# Nanobody substitutions against a DUF4440 domain-containing protein

The target is a DUF4440 domain-containing protein from Actinomycetes.

Target sequence: MPPERVSPTTDVHGHVAAYTAAFATGSGAAVDLFYERDAILVPQPGTALTGTAERLAAYEHLLGFGVPMVAETRHLHVTGDIALSVVEWSMRGTARQGYPLDLSGVSADVLRRGSDGRWRYLINNPFGTVEPQVQ

Starting nanobody, numbered sequentially along the chain: QWQLVESGGGLVQAGGSLRLSCTASGFTFSKFANGWYRQTAGNEREWVAFILKFLGTNYADSVKGRFTISRDNAKNTVYLQMNSLKPEDTAVYYCATNRPLYDDEFSWGQGTPVTVSS

Backbone model:
């Protein structure tokens, strides 16, 4: 049977599990469904991506290694249509290119409930607990 | 046509240092995953270090603490700083790059030889 399409959830507590399931499909389009059109992705301190094409390139870079993301919510605080989410995440394993991948972080994210009742990233900040550094 | 050109290899005494460079032409390096491999005669290429598009470097256990990979996006160049060199680091060093989702194979440079004498 073909795999079921993974979609953003109407229950904010299900967001991280659904997101990691979308990530596991290997599809940048599936991952992008979890971001608002005007969402900000901060893939490293000091870099903010605000366009759909730039965000897609960032997800696709990570997806291409073929290593699953493991994520566990530390904190989730909801008020109205806005949520603050803090998530421990990692990607550890052998990349499809044959070398070991060992990435991890603690994200500090803002989720927003859309007009369709579904929660998406408004701000995704995977290294949110790392002090800003200039490279 | 796009190319990768390595430089910086040579002969060095054990304990010494070298800095390898890999410059890309015809494409933008910062959109790719980039790394270094090395090869000794009669053996397959061995992974040494990798730098991701964004925060993320990984090293083979044999070089951790001695080698540092970095990237200068303005110069379209990736570096491998090799310190505390050992005779077993003697190899031809190759720059490698790909777009992880889109490319099935690495693109490779021509290699730069490194010889570490005891």
């Amino acid at each position: 049977m073909p795999p079921e399409r993974v979609s953003p959830t109407t229950d904010v507590h299900g967001h991280v599990a659904a997101y990691t399931a979308a990530f596991a499909t290997g599809s940048g389009a599936a991952v992008d469904l979890f971001y608002e059109r005007d969402a900000i992705l901060v893939p490293q301190p000091g870099t903010a991506l605000t366009g759909t094409a730039e965000r897609l390139a960032a997800y696709e870079h990570l997806l291409g290694f073929g290593v699953p993301m493991v994520a566990e919510t530390r904190h989730l605080h909801v008020t109205g249509d806005i949520a603050l989410s803090v998530v421990e995440w990692s990607m550890r394993g052998t990349a499809r290119q044959g070398y070991p991948l060992d990435l991890s972080g603690v994200s500090a994210d803002v989720l927003r409930r859309g007009s369709d009742g579904r929660w998406r990233y408004l701000i995704n900040n995977p290294f949110g607990t790392v002090e800003p550094q200039v490279q | 046509q796009w190319q990768l050109v390595e430089s910086g290899g040579g002969l060095v005494q054990a304990g010494g240092s070298l800095r390898l460079s890999c410059t890309a032409s015809g494409f933008t390096f910062s959109k790719f995953a980039n790394g270094w491999y090395r090869q000794t005669a009669g053996n397959e290429r061995e992974w040494v270090a990798f730098i991701l598009k964004f925060l993320g470097t990984n090293y083979a256990d044999s070089v951790k603490g001695r080698f540092t990979i970095s990237r200068d996006n303005a110069k379209n160049t990736v570096y491998l700083q090799m310190n505390s060199l050992k005779p077993e680091d003697t190899a031809v060093y190759y720059c490698a790059t790909n777009r992880p989702l889109y490319d099935d194979e690495f693109s490779w440079g021509q290699g730069t030889p490194v010889t570490v004498s005891s």

Every structure here, and every gain, loss or tie in binding, is a computational estimate rather than a measurement.

## P100Y

Problem: In the starting design, our first template, Pro100 of CDR3 rests against the target's His61, Gly64 and Phe65 and makes backbone hydrogen bonds to Arg96 and Gln97. Would P100Y be a step backward for this binder?

Solution: Yes, predicted binding worsens, and the template stays. The variant has no reliable pose, so contacts cannot explain the loss, though tyrosine may be too bulky here.

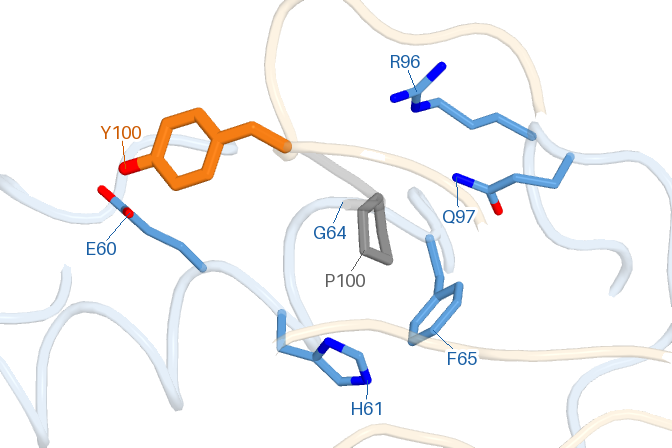
P100Y laid onto the template's pose (old side chain gray, new orange), with target residues including His61, Phe65 and Arg96 in blue. Only one of the repeated predictions is pictured each time, with dashes for its possible hydrogen bonds; the description keeps to bonds found in a majority of the models.

## G56E

Problem: Gly56, in the binder's CDR2, has no consistent contact with the target. How is the thermodynamic favourability of binding affected by G56E?

Solution: It is predicted to go down, so glycine remains. This design cannot be placed on the target with confidence. One possibility is that a negative charge is unwelcome at this spot.

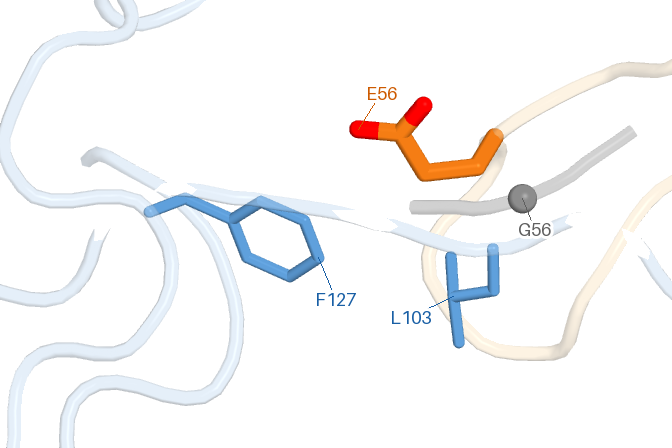
G56E, shown with target Leu103 and Phe127.

## G56Q

Problem: The same Gly56 has no side chain to offer the target. Will G56Q let the binder engage more strongly?

Solution: Yes, more strongly by prediction, and this design becomes the template. Gln56 lies against target Leu103 and Phe127. Binder Asn58 also picks up target Asp102, while binder Leu55 loses its backbone hydrogen bond to target Gln44. Glutamine and glutamate are similar in shape, which suggests that this hydrophobic patch accepts a neutral side chain more readily than a charged one.

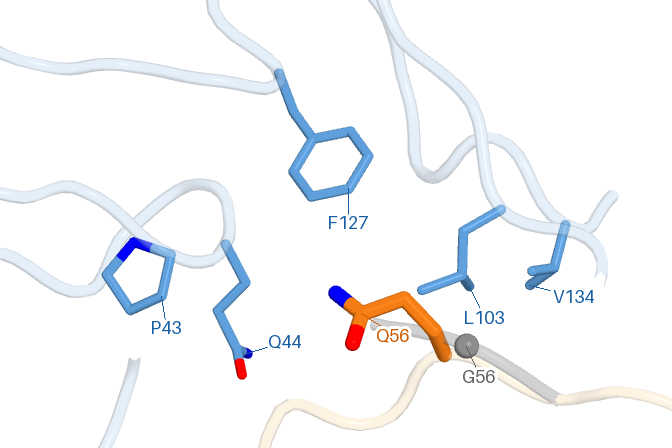
G56Q among target Pro43, Gln44, Leu103, Phe127 and Val134.

## F54Y

Problem: Phe54 in CDR2 nestles against target Pro43, Gln44 and Ala58. Does F54Y make this nanobody a weaker binder?

Solution: Yes, it is computed to be weaker, and Phe54 stays. Tyrosine touches the same residues, so the contacts give no clear reason. Its added hydroxyl may have to shed water without gaining a hydrogen bond in return.

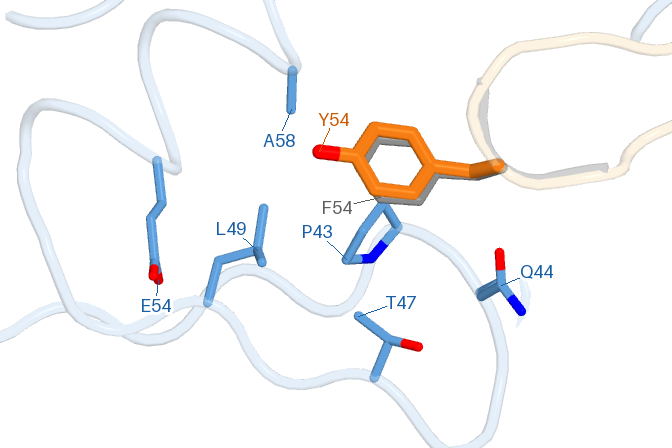
F54Y with target residues including Pro43, Gln44, Leu49 and Ala58.

## P100S

Problem: The template's Pro100 touches target His61, Gly64 and Phe65, with a backbone hydrogen bond to Arg96. Would P100S set the binder back?

Solution: No, it is a predicted step forward, and serine joins the template. Ser100 itself makes no steady contact, but the interface shifts around it. Binder Phe50 reaches target Phe65, binder Tyr102 replaces binder Leu101 against target Gly64, and binder Asp103 gains a backbone hydrogen bond to target Gln97. A small, flexible residue may let CDR3 settle in a way that rigid proline and bulky tyrosine do not.

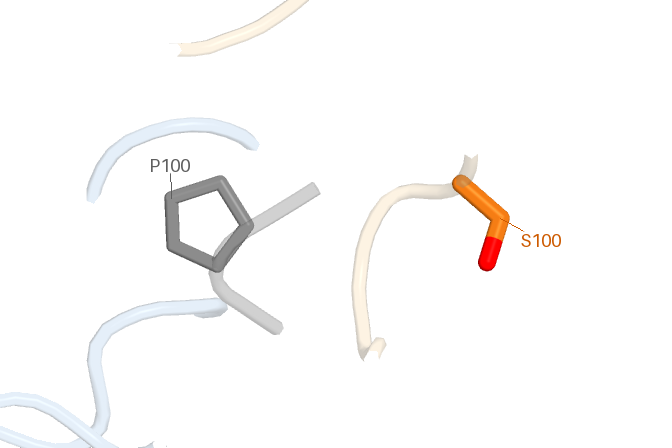
P100S, with the old binder laid onto the new pose and no target residue near enough to draw.

## F106L

Problem: Phe106 in CDR3 leans on target Gln97 and Tyr99. What does F106L do to the favourability of binding?

Solution: It goes up in the prediction, and Leu106 is carried forward. Leucine keeps only Gln97 in this pose, and the contacts just gained by binder Phe50 and Asp103 disappear. These losses do not explain an improvement; perhaps leucine fits more comfortably than a large ring.

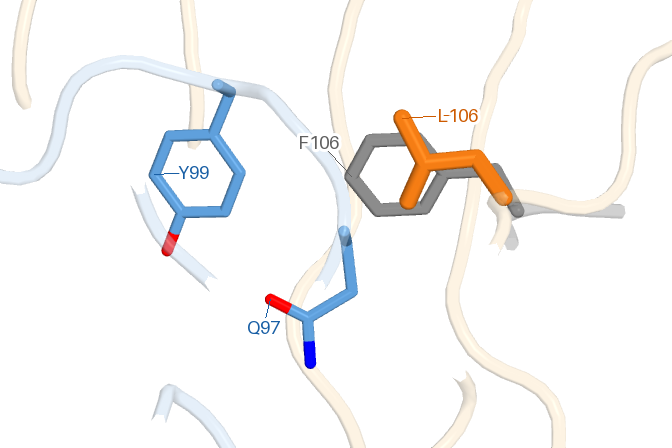
F106L beside target Gln97 and Tyr99.

## N98Q

Problem: Asn98 in CDR3 touches target Gln97. Will N98Q give the binder a firmer hold on the target?

Solution: Yes, a firmer hold is predicted, and the template takes on Gln98. It still touches target Gln97 and adds a hydrogen bond to Tyr99, probably because the extra methylene brings its amide within reach. Elsewhere, binder Leu52 meets target Leu101, binder Asp103 regains its backbone bond to target Gln97, and binder Tyr102 leaves target Gly64.

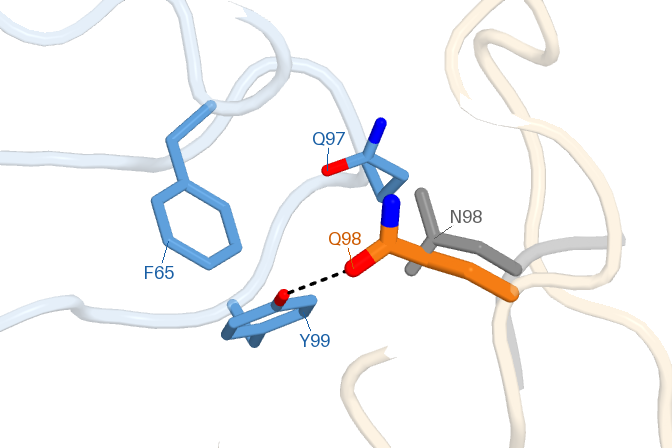
N98Q with target Phe65, Gln97 and Tyr99.

## K53N

Problem: Lys53 in CDR2 lies against target His61 and makes a backbone hydrogen bond to it. Does K53N weaken binding?

Solution: Yes, modelled binding is far weaker, so lysine stays. Asn53 preserves those interactions and even adds a hydrogen bond to His61, leaving the large loss unexplained by contacts. Lysine's positive charge or long aliphatic stem may be worth more than the new bond.

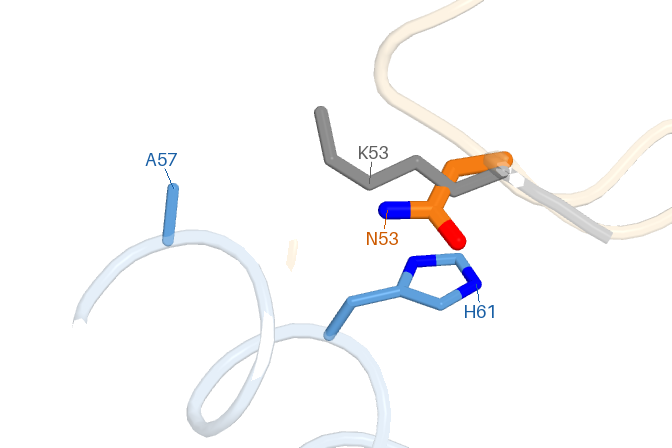
K53N next to target Ala57 and His61.

## F50E

Problem: Phe50 in CDR2 sits against target Tyr99. Would F50E be a step backward?

Solution: Yes, predicted binding worsens greatly, and the template is unchanged. Glu50 still touches Tyr99, but binder Asn58 loses both its packing and its hydrogen bond with target Asp102. Putting a carboxylate where aromatic rings met is likely costly, and appears to disturb the neighbouring interface too.

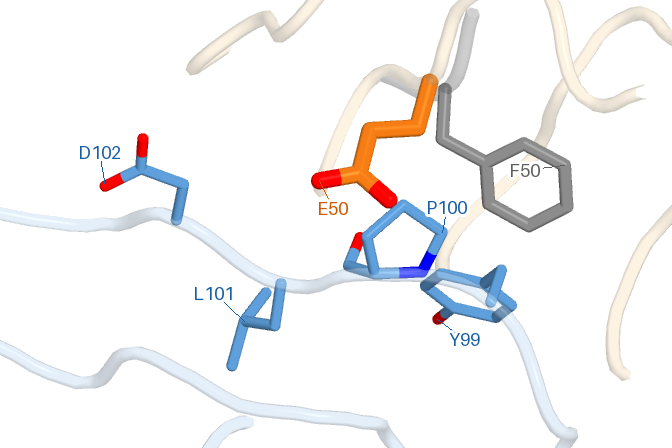
F50E with the target stretch from Tyr99 to Asp102.

## D104E

Problem: Asp104 in CDR3 touches target Arg96 and forms a salt bridge with it. How is the favourability of binding affected by D104E?

Solution: It is essentially unaffected in the prediction, so Asp104 is retained. Glu104 stays against Arg96 without the salt bridge, and binder Tyr102 returns to target Gly64. The bridge may add little, or the regained contact may offset its loss.

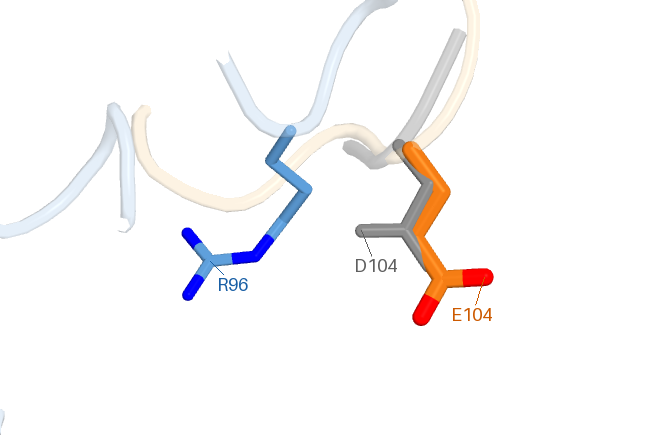
D104E beside target Arg96.

## L106I

Problem: In the current template, Leu106 touches both Gln97 and Tyr99 of the target. Will L106I let the binder engage more strongly?

Solution: No, it is expected to engage less strongly, and leucine stays. Ile106 has the same partners, but binder Asp104 loses its salt bridge to target Arg96. D104E lost that bridge with no evident penalty, so a likelier cause is shape: isoleucine branches closer to the backbone.

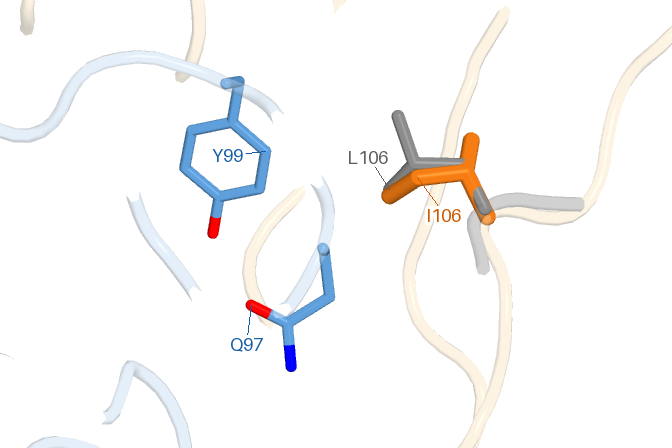
L106I with target Gln97 and Tyr99.

## D104Q

Problem: The binder's Asp104 pairs its negative charge with target Arg96. Does the neutral substitution D104Q make a weaker binder?

Solution: No, computed binding is about the same, and the template stands. Gln104 only grazes target Arg96 and Gln97. This supports the idea that the salt bridge contributes little, as is common when water competes for the charges.

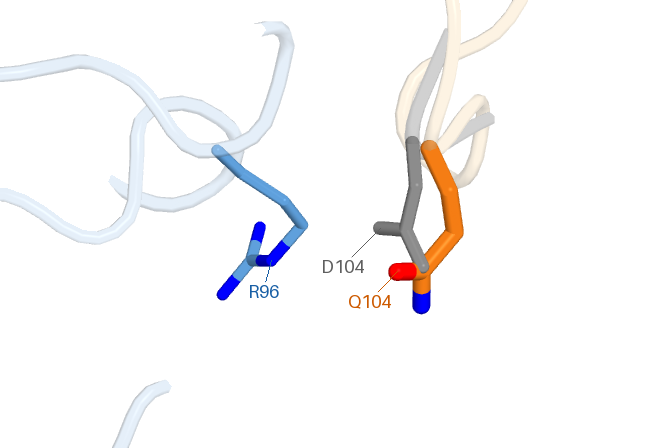
D104Q shown with target Arg96.

## L101M

Problem: The binder's Leu101, in CDR3, rests on target Glu60. Would L101M be a step backward?

Solution: No, the prediction is more like standing still, and leucine is kept. Met101 also rests on Glu60, suggesting that either medium-sized hydrophobic side chain can supply this contact.

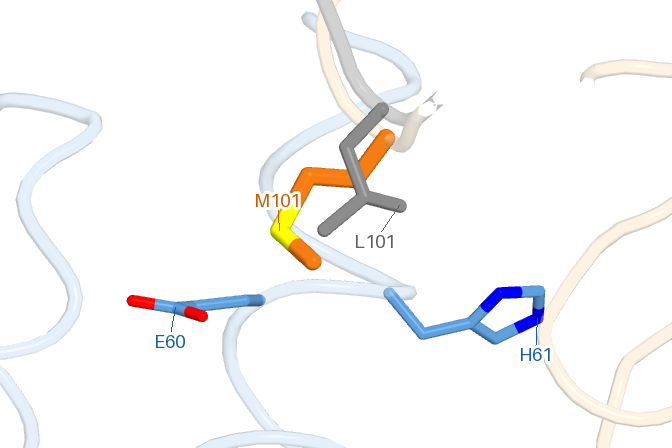
L101M near target Glu60 and His61.

## D104S

Problem: D104S replaces the binder's salt-bridge partner for target Arg96 with a short, uncharged side chain. What happens to the favourability of binding?

Solution: It is predicted to stay about level, and Asp104 remains. Ser104 touches Arg96 with no salt bridge. With aspartate, glutamate, glutamine and serine faring alike, neither charge nor length seems to matter much here.

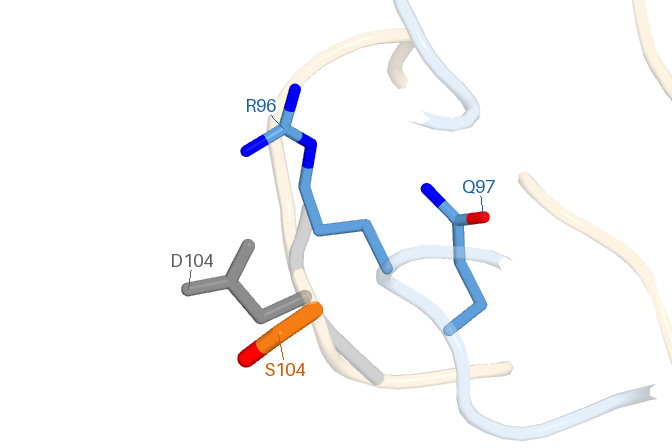
D104S with target Arg96 and Gln97.

## N58Y

Problem: Asn58 in CDR2 sits against target Asp102 and hydrogen-bonds to its backbone. Will N58Y let the binder engage the target more strongly?

Solution: No, less strongly as modelled, so asparagine stays. Tyr58 meets a different part of the target strand, touching Pro100 and Leu101 and bonding to the backbone of that proline. The compact amide probably suits Asp102 better than the long aromatic side chain suits its new partners.

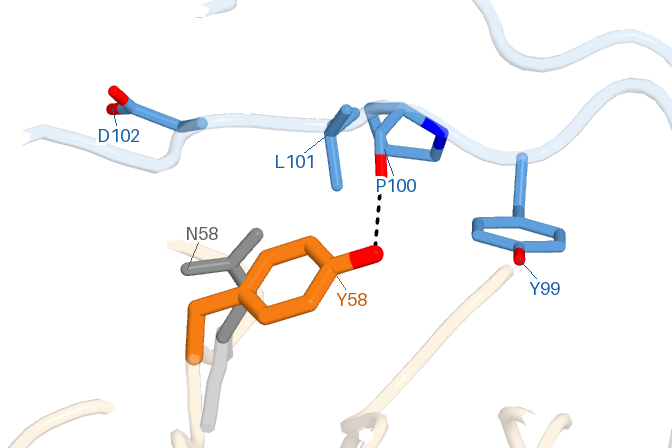
N58Y alongside target Tyr99, Pro100, Leu101 and Asp102.

## What this target wants from a binder

The best design combines G56Q, N98Q, P100S and F106L. It is predicted to bind far better than the start, with a confidently modelled interface.

Final sequence: QWQLVESGGGLVQAGGSLRLSCTASGFTFSKFANGWYRQTAGNEREWVAFILKFLQTNYADSVKGRFTISRDNAKNTVYLQMNSLKPEDTAVYYCATQRSLYDDELSWGQGTPVTVSS

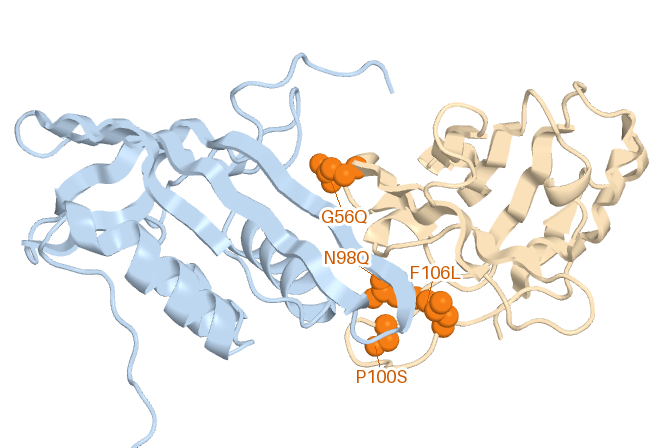
The final complex, with the target pale blue, the binder pale orange and the side chains that differ from the start as orange spheres.

In CDR2, the predictions favor phenylalanine at 50 against target Tyr99 and lysine at 53 against target His61; substitutions at these positions cost the most. They also favor phenylalanine at 54, neutral glutamine at 56 over target Leu103 and Phe127, and asparagine at 58 for the backbone of target Asp102. Binder Ala33, Trp47 and Leu52 add hydrophobic contacts, though none is varied here.

In CDR3, they favor glutamine at 98 to reach target Tyr99, a small serine at 100, and leucine at 106 beside target Gln97 and Tyr99. Binder position 101 takes leucine or methionine, and 104 accepts every polar residue tried.

The predictions argue against glutamate at binder positions 50 and 56, tyrosine at 54, 58 and 100, asparagine at 53 and isoleucine at 106. Overall, they seem to reward side chains of suitable size, shape and charge more reliably than an extra hydrogen bond or salt bridge.